# Fitting a minibinder to an acidic site on acyl carrier protein

How does a small protein hold on to a surface that is both negatively charged and partly oily? Carboxylates are costly to strip of water, while nonpolar side chains favor being covered. This site on acyl carrier protein from Mycoplasmatota mixes the two.

Target sequence: MNIKEVIISKLTRLAKKDVKEDMLLSELKIDSLDLAELIYEAEVSYGILFDDSKFNDIKTVRDIINIIEESYNGNKSNS

Starting binder: SSAEEVLRRILELAKRAKNVTVSFDKDTNTLSIVSEDEPELSELAKELGKFMDSGEKMEKLKGLARAGSIAAKNGKLDEAMEEKVVERLREILQ

Modelled complex:
């Protein structure tokens, strides 16, 4: 599964409903602890380092997917 | 008792601490929590780690500590969130 599919799968499990990219995390009742733990799992799984100052910028499902994909692609393209 | 007590102390200090860094020493399999202005965090992290009697529990604690650090740095560690972190610790210890 690609990064997007993995993140959506984890969010679907947390929200207990279908998750779409344009949905707000708040409307899915994803709290800050849930989001931060998901980020940690992505850091471990993909060997990335999340920039903690960007945490408050994450509002939608797409926002978290983009941040993780950009970090992963940045690491991969530089090698 | 004391695992929850230690965690609540960590949360209290982390709310006001600057530049909290959570790290994991692979060689010693230990959790480290460091900040610029709350030196007790390091010792408290060690104490909390002693309650983890398996590598699986320690791995889960690392995740919880990292998540708490992110929330704290971004002003998201309010009273409700602190109780959720404590509940997650209880789940880890079970």
């Amino acid at each position: 599964m690609n990064i997007k599919e993995v993140i959506i799968s984890k969010l679907t499990r947390l929200a207990k409903k279908d998750v779409k990219e344009d949905m707000l995390l708040s409307e899915l009742k994803i709290d800050s602890l849930d989001l931060a733990e998901l980020i940690y799992e992505a850091e471990v799984s993909y060997g990335i380092l999340f920039d903690d100052s960007k945490f408050n910028d994450i509002k939608t499902v797409r926002d978290i997917i983009n941040i993780i994909e950009e970090s992963y692609n940045g690491n991969k393209s530089n090698s | 008792s004391s695992a929850e007590e230690v965690l609540r102390r960590i949360l209290e200090l982390a709310k006001r601490a600057k530049n909290v860094t959570v790290s994991f020493d692979k060689d010693t399999n230990t959790l480290s929590i460091v900040s610029e202005d709350e030196p007790e965090l390091s010792e408290l992290a060690k104490e909390l780690g002693k309650f983890m009697d398996s590598g699986e529990k320690m791995e889960k604690l690392k995740g919880l500590a990292r998540a708490g650090s992110i929330a704290a740095k971004n002003g998201k560690l309010d009273e409700a969130m602190e109780e959720k972190v404590v509940e997650r610790l209880r789940e880890i210890l079970q």

All structures and outcomes here are predictions from a model, plausible but untested by experiment.

The binder faces the site with helices 3 and 4. Residues numbered 31 to 56 below belong to the target, and all others to the binder. Each variant is built on and compared with the template, the best design so far, which changes only where stated.

## Helix 3 and its neighbors

Q: What does R66K/K84V do?

A: The modelled interaction gets weaker. Binder R66 forms salt bridges with target E43 and D52 and a hydrogen bond to the F50 backbone, whereas K66 only rests against Y40. On helix 4, valine gives up the K84 salt bridge to D31 and merely grazes L33. Either loss could be responsible.

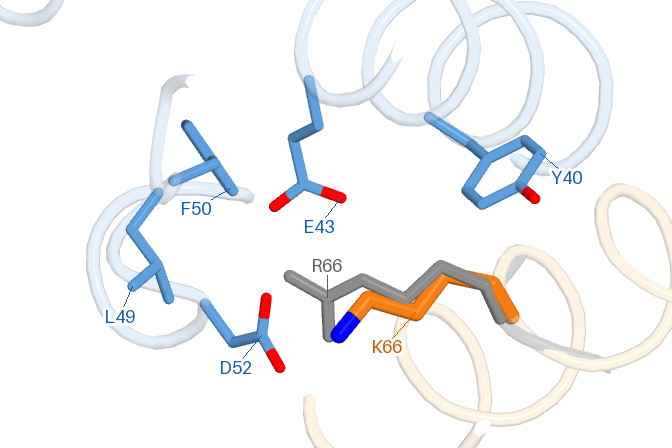
R66K near target Y40, E43, F50 and D52, with the old side chain gray, the new one orange and target residues blue. The close-ups each come from a single predicted structure, whose polar contacts are dashed; the text counts only contacts that most of the models share.

Q: How does E59P fare?

A: It makes the modelled interaction much weaker. E59, on helix 3, hydrogen-bonds to target Y40, but the variant cannot be placed reliably on the target. Proline cannot make that side-chain bond and may also distort the helix.

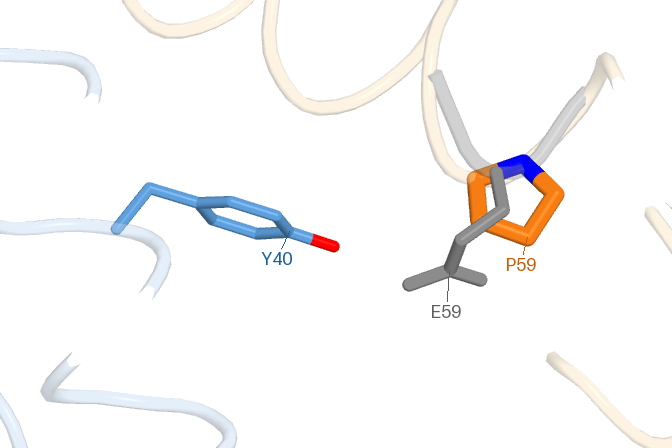
E59P near target Y40, with the variant laid onto the template's pose.

Q: What follows from K62Y/I70L?

A: A weaker modelled interaction. Y62 lies against target Y40, which lysine only brushed, and L70 keeps A36 and F55 but trades F50 for D52. The hydrogen bonds from E59 to Y40 and from R66 to F50 disappear, perhaps outweighing the added aromatic contact.

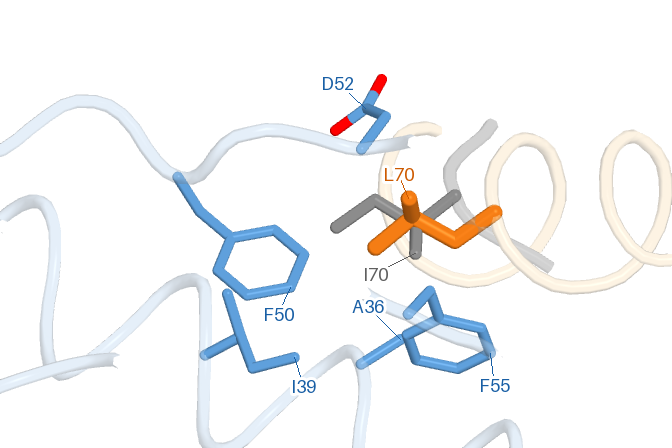
I70L among target A36, F50, D52 and F55.

Q: What happens with R66W/K76Y?

A: The modelled interaction weakens. W66 covers target A36, I39, Y40 and F50 but lacks arginine's salt bridges and backbone bond. In the loop after helix 3, Y76 exchanges S32 for N56, to which it hydrogen-bonds, while N74 loses its bond to the D52 backbone. The new contacts apparently do not make up for the old.

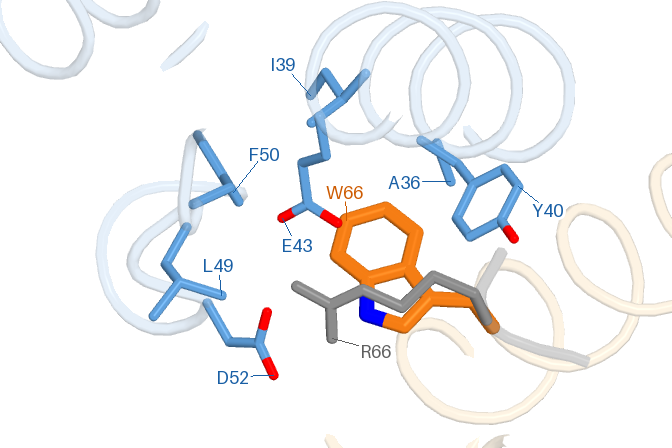
R66W among target A36, I39, Y40, E43, F50 and D52.

Q: And R66Y alone?

A: This gives a weaker modelled interaction. Tyrosine touches target A36, I39 and Y40 but replaces none of arginine's polar bonds, and binder A67 and I70 lose touch with A36. A neutral ring seems a poor partner for nearby E43 and D52.

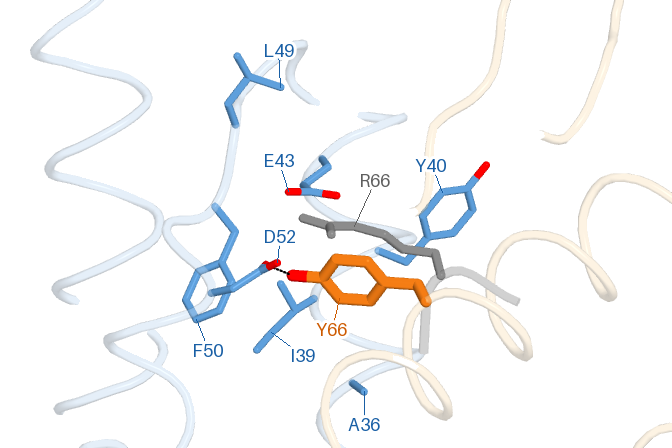
R66Y near target A36, I39, Y40, E43 and D52.

Q: What about R66K by itself?

A: The modelled interaction gets weaker. This time lysine keeps the salt bridges to target E43 and D52, but the F50 backbone bond goes, as does the contact between I70 and A36. Charge alone seems insufficient: arginine's broad guanidinium group can reach acids and backbone together.

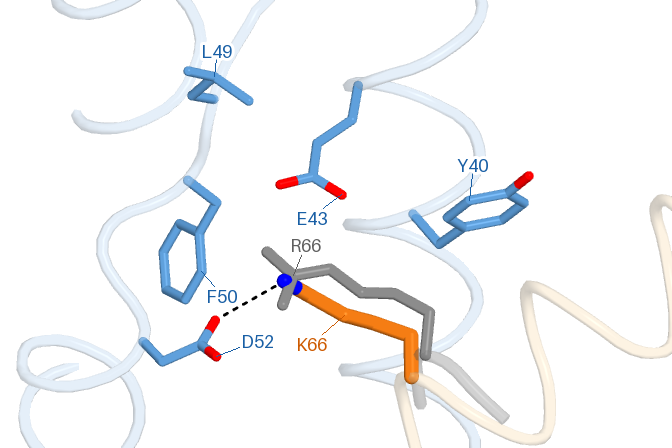
R66K near target Y40, E43, F50 and D52.

Q: Where does I70V/K73R lead?

A: To a weaker modelled interaction. The shorter V70 retains target F55 but not A36 or F50, and R73 hardly reaches D52, with which lysine formed a salt bridge. N74 also loses hydrogen bonds to D52 and N56, so this whole end of helix 3 appears looser.

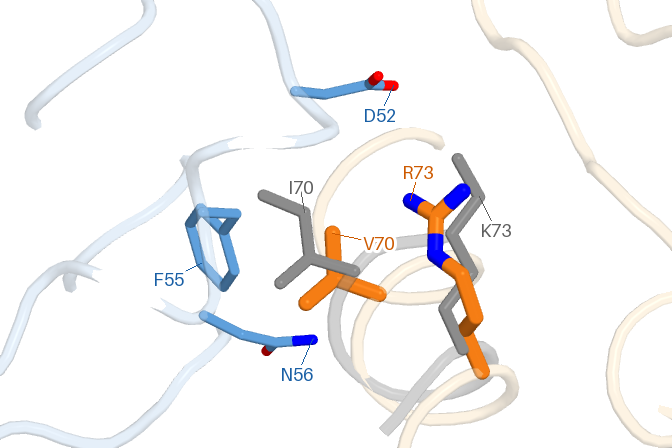
I70V/K73R near target D52, F55 and N56, with the old binder laid onto the new pose.

## Helix 4 and the area around L33

Q: How does G68V/K84R compare?

A: The modelled interaction gets stronger, and this variant becomes the template. K84 paired with target D31, whereas R84 bridges D31 and D34 and leans on L33. V68 makes no lasting target contact, though replacing glycine could steady helix 3. Arginine offers the more visible explanation, but the two substitutions are not separated.

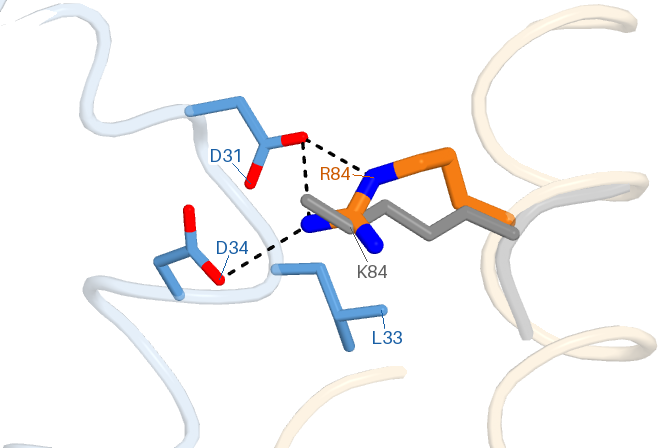
K84R beside target D31, L33 and D34.

Q: What does M81L/R84D bring?

A: It weakens the modelled interaction. On helix 4, L81 touches target S32 and L33 just as methionine does in the template. D84, however, removes arginine's salt bridges and sets a negative charge beside D31, making repulsion a likely contributor.

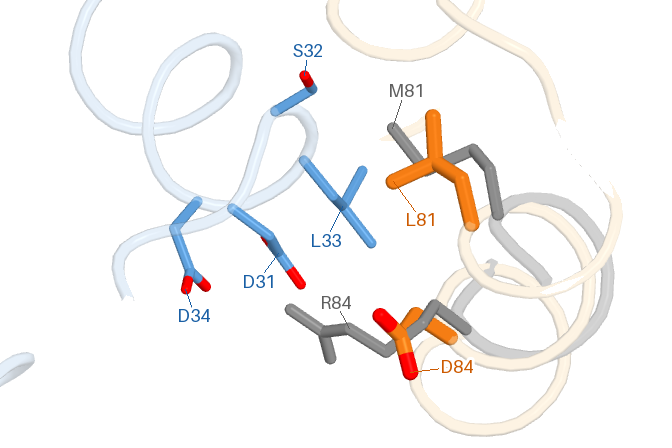
M81L/R84D near target D31, S32, L33 and D34.

Q: What is the effect of F24M/R88N?

A: The modelled interaction comes out weaker. Binder position 24, on strand 1, has no lasting target contact in either form. R88 lies against target L33 and pairs with D34 and E37, while short, neutral asparagine only skims L33 and E37. The lost charge pairs probably matter, though an effect on the fold is possible.

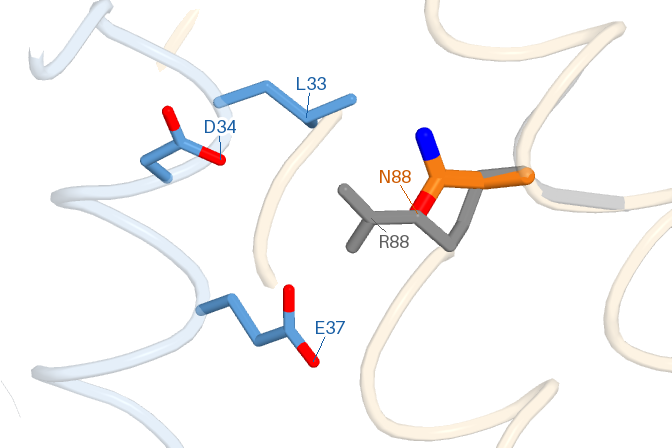
R88N near target L33, D34 and E37.

## Across both helices

Q: How does E59I/N74S turn out?

A: The modelled interaction is far weaker. I59 swaps the hydrogen bond to target Y40 for nonpolar contact with Y40 and V44. S74 abandons asparagine's hydrogen bonds to D52 and N56 and its contact with F55. R66 also loses its F50 bond, so helix 3 sheds polar anchors along its length.

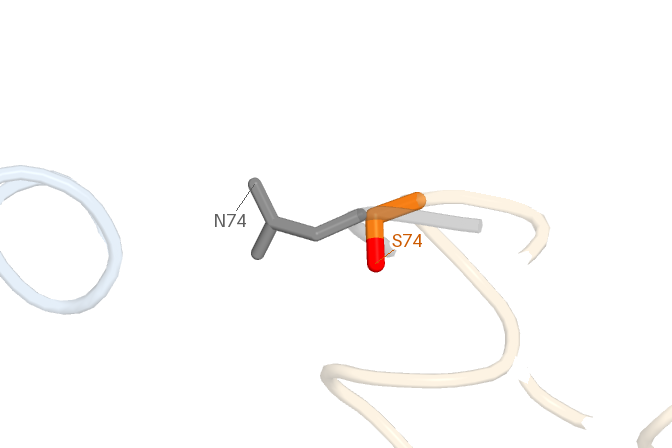
N74S, with the old binder laid onto the new pose and no target residue close enough to draw.

Q: What comes of S69A/A80E?

A: A stronger modelled interaction, so both substitutions enter the template. Neither position holds a steady target contact before or after, and I70 even loses A36, so the contacts do not explain the gain. Alanine's preference for helices might help indirectly.

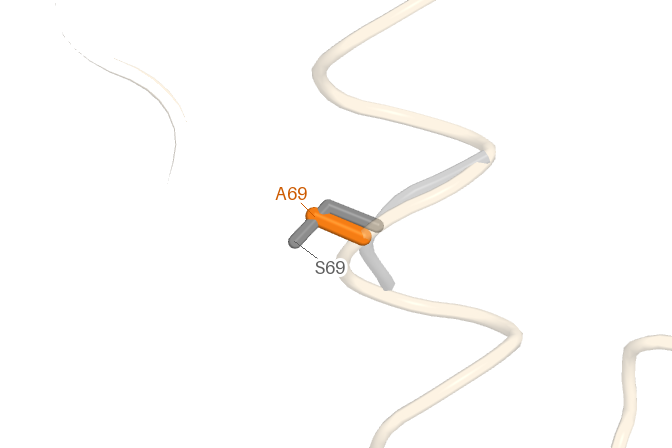
S69A, with no target residue close enough to draw.

Q: What does R84W change?

A: The modelled interaction becomes much weaker, and the binder sits differently. Arginine engaged target D31, L33 and D34, but tryptophan ends up against E37 and Y40. A bulky neutral ring cannot form salt bridges, which may be why the earlier arrangement is lost.

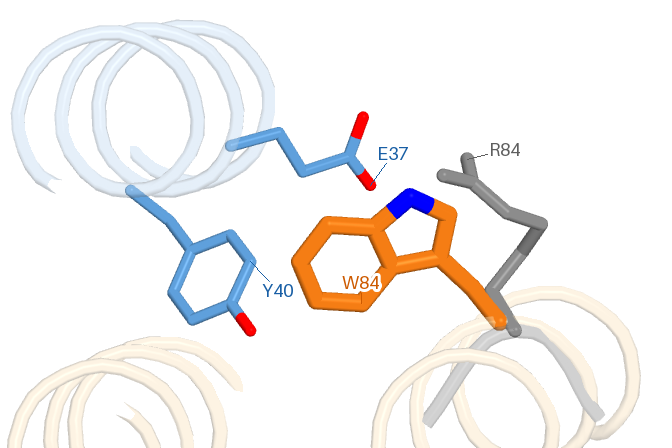
R84W near target E37 and Y40, with the old binder laid onto the new pose.

Q: And K62E/R84K?

A: Together they leave the modelled interaction far weaker. K84 pairs with target D31 but misses D34 and L33. E62 keeps the contact K62 now has with Y40 and adds a hydrogen bond to it, but E59 loses its own, and R66 lets go of F50 and D52. Shorter reach at 84 and extra negative charge near an acidic surface may both contribute.

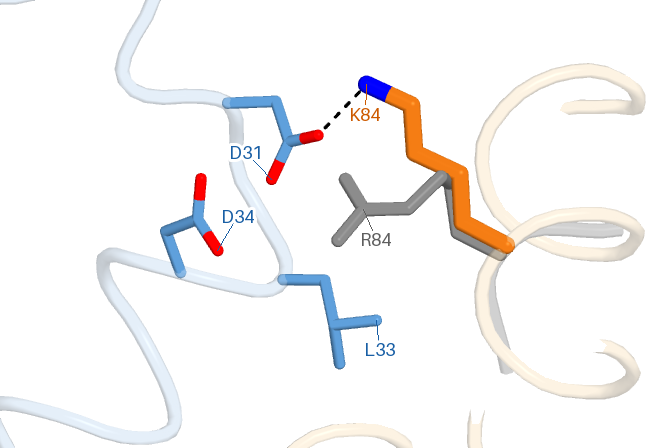
R84K beside target D31, L33 and D34.

## The face of helix 3

Q: How does A71L perform?

A: It strengthens the modelled interaction and is carried into the template. Alanine had no steady target contact, while leucine reaches S32, L33 and F55. Binder I70 also regains A36, V85 meets L33 and R88 settles against E37. Leucine seems to fill a largely nonpolar gap without costing any polar bond.

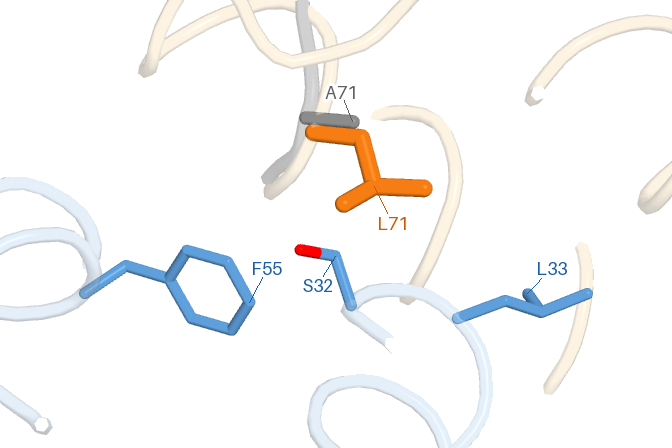
A71L among target S32, L33 and F55.

Q: What about A67R?

A: The modelled interaction weakens sharply. Arginine keeps alanine's contact with target A36 and adds a salt bridge to E37, but binder E59 and K62 both come away from Y40. Position 67 probably has too little room for a long side chain, even a suitably charged one.

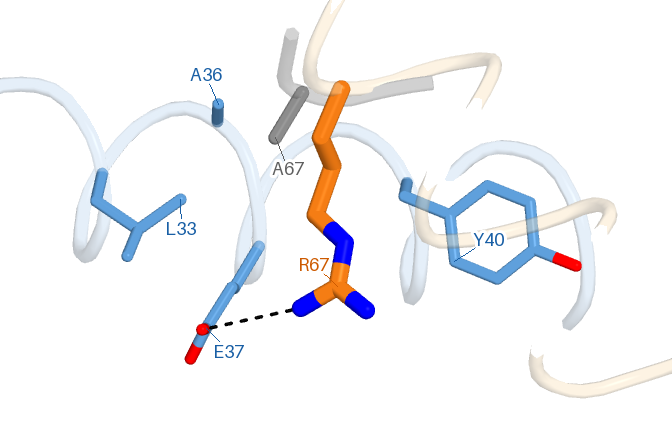
A67R near target L33, A36, E37 and Y40.

Q: What results from L71F/N74H?

A: A weaker modelled interaction. F71 adds target A36 to leucine's partners. H74 adds S53 and bonds to N56, although the backbone bond from position 74 to N56 goes. Meanwhile A67 and I70 lose A36, and M81 loses L33, suggesting that the larger rings displace their neighbors.

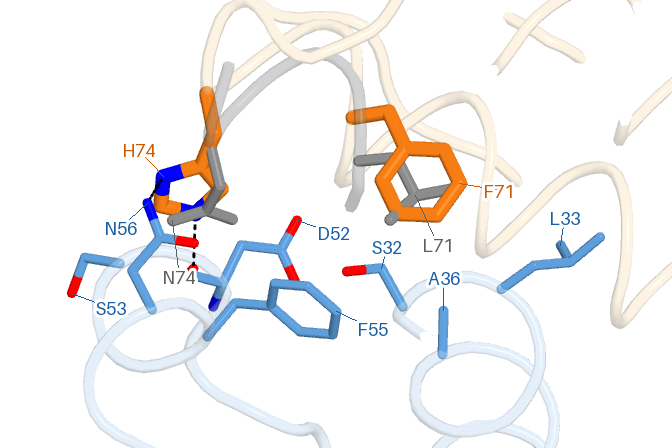
L71F/N74H among target S32, L33, A36, D52, S53, F55 and N56.

Q: How does R66V/R88K do?

A: The modelled interaction gets much weaker. V66 touches only target Y40, without arginine's bonds to E43, D52 and F50. K88 keeps L33 and the E37 salt bridge but misses D34. With E59 and K62 also leaving Y40, both helices appear less firmly held.

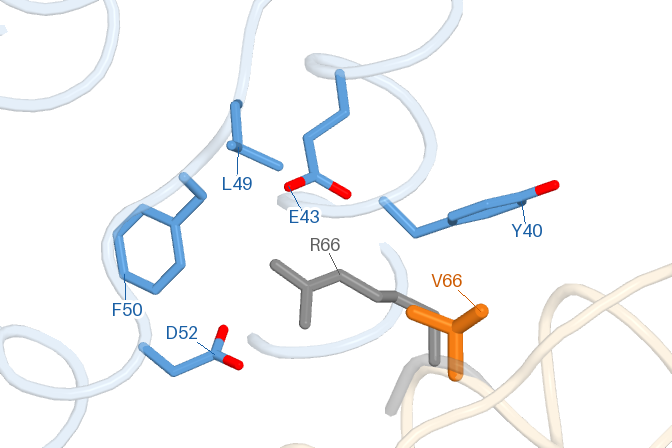
R66V near target Y40, E43, F50 and D52.

Q: What happens with K62F/G63M?

A: The pair greatly weakens the modelled interaction. F62 lies against target Y40 as lysine did, and M63 presses on E37 and Y40, which glycine only grazed. E59 loses its hold on Y40, and R88 no longer rests against E37. The added bulk may crowd this closely fitted stretch.

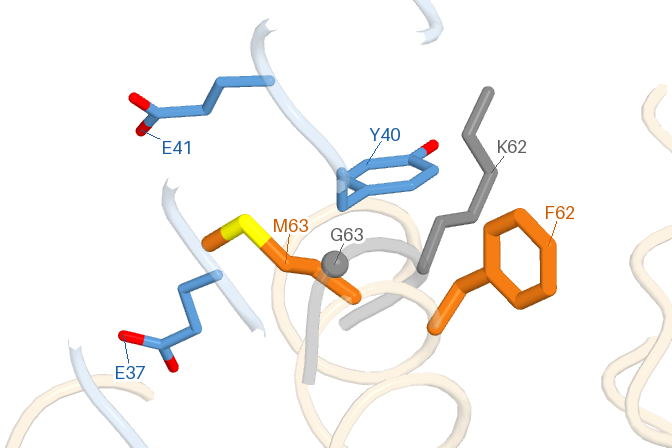
K62F/G63M near target E37, Y40 and E41.

## What this target wants

The best design carries G68V/S69A/A71L/A80E/K84R. Its modelled interaction is far stronger than the starting binder's, and its interface is predicted with confidence.

Final binder: SSAEEVLRRILELAKRAKNVTVSFDKDTNTLSIVSEDEPELSELAKELGKFMDSGEKMEKLKGLARAVAILAKNGKLDEEMEERVVERLREILQ

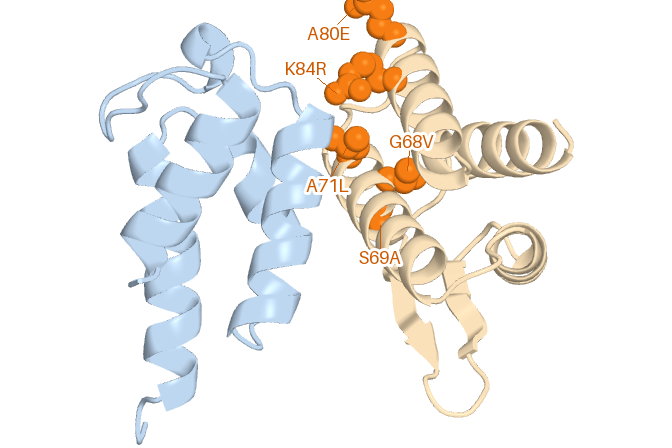
The final complex, with the target pale blue, the binder pale orange and the substituted side chains as orange spheres.

The predictions favor arginine where a binder side chain can serve several target groups: R66 for E43, D52 and the F50 backbone, R84 for D31 and D34, and R88 for D34 and E37. Between these charges they favor medium-sized nonpolar residues, with I70 and L71 covering target A36, L33 and F55, and M81 and V85 also meeting L33. At the ends of helix 3, they favor keeping E59 bonded to Y40, K73 paired with D52, and N74 bonded to D52 and N56. V68, A69 and E80 are retained, though their individual contributions are unknown.

The predictions argue against proline at 59, an acid at 84, and trading the arginines for rings or shorter side chains. They also favor keeping position 67 small, and probably 63. On this surface, a new contact seems to pay only when the surrounding ones survive.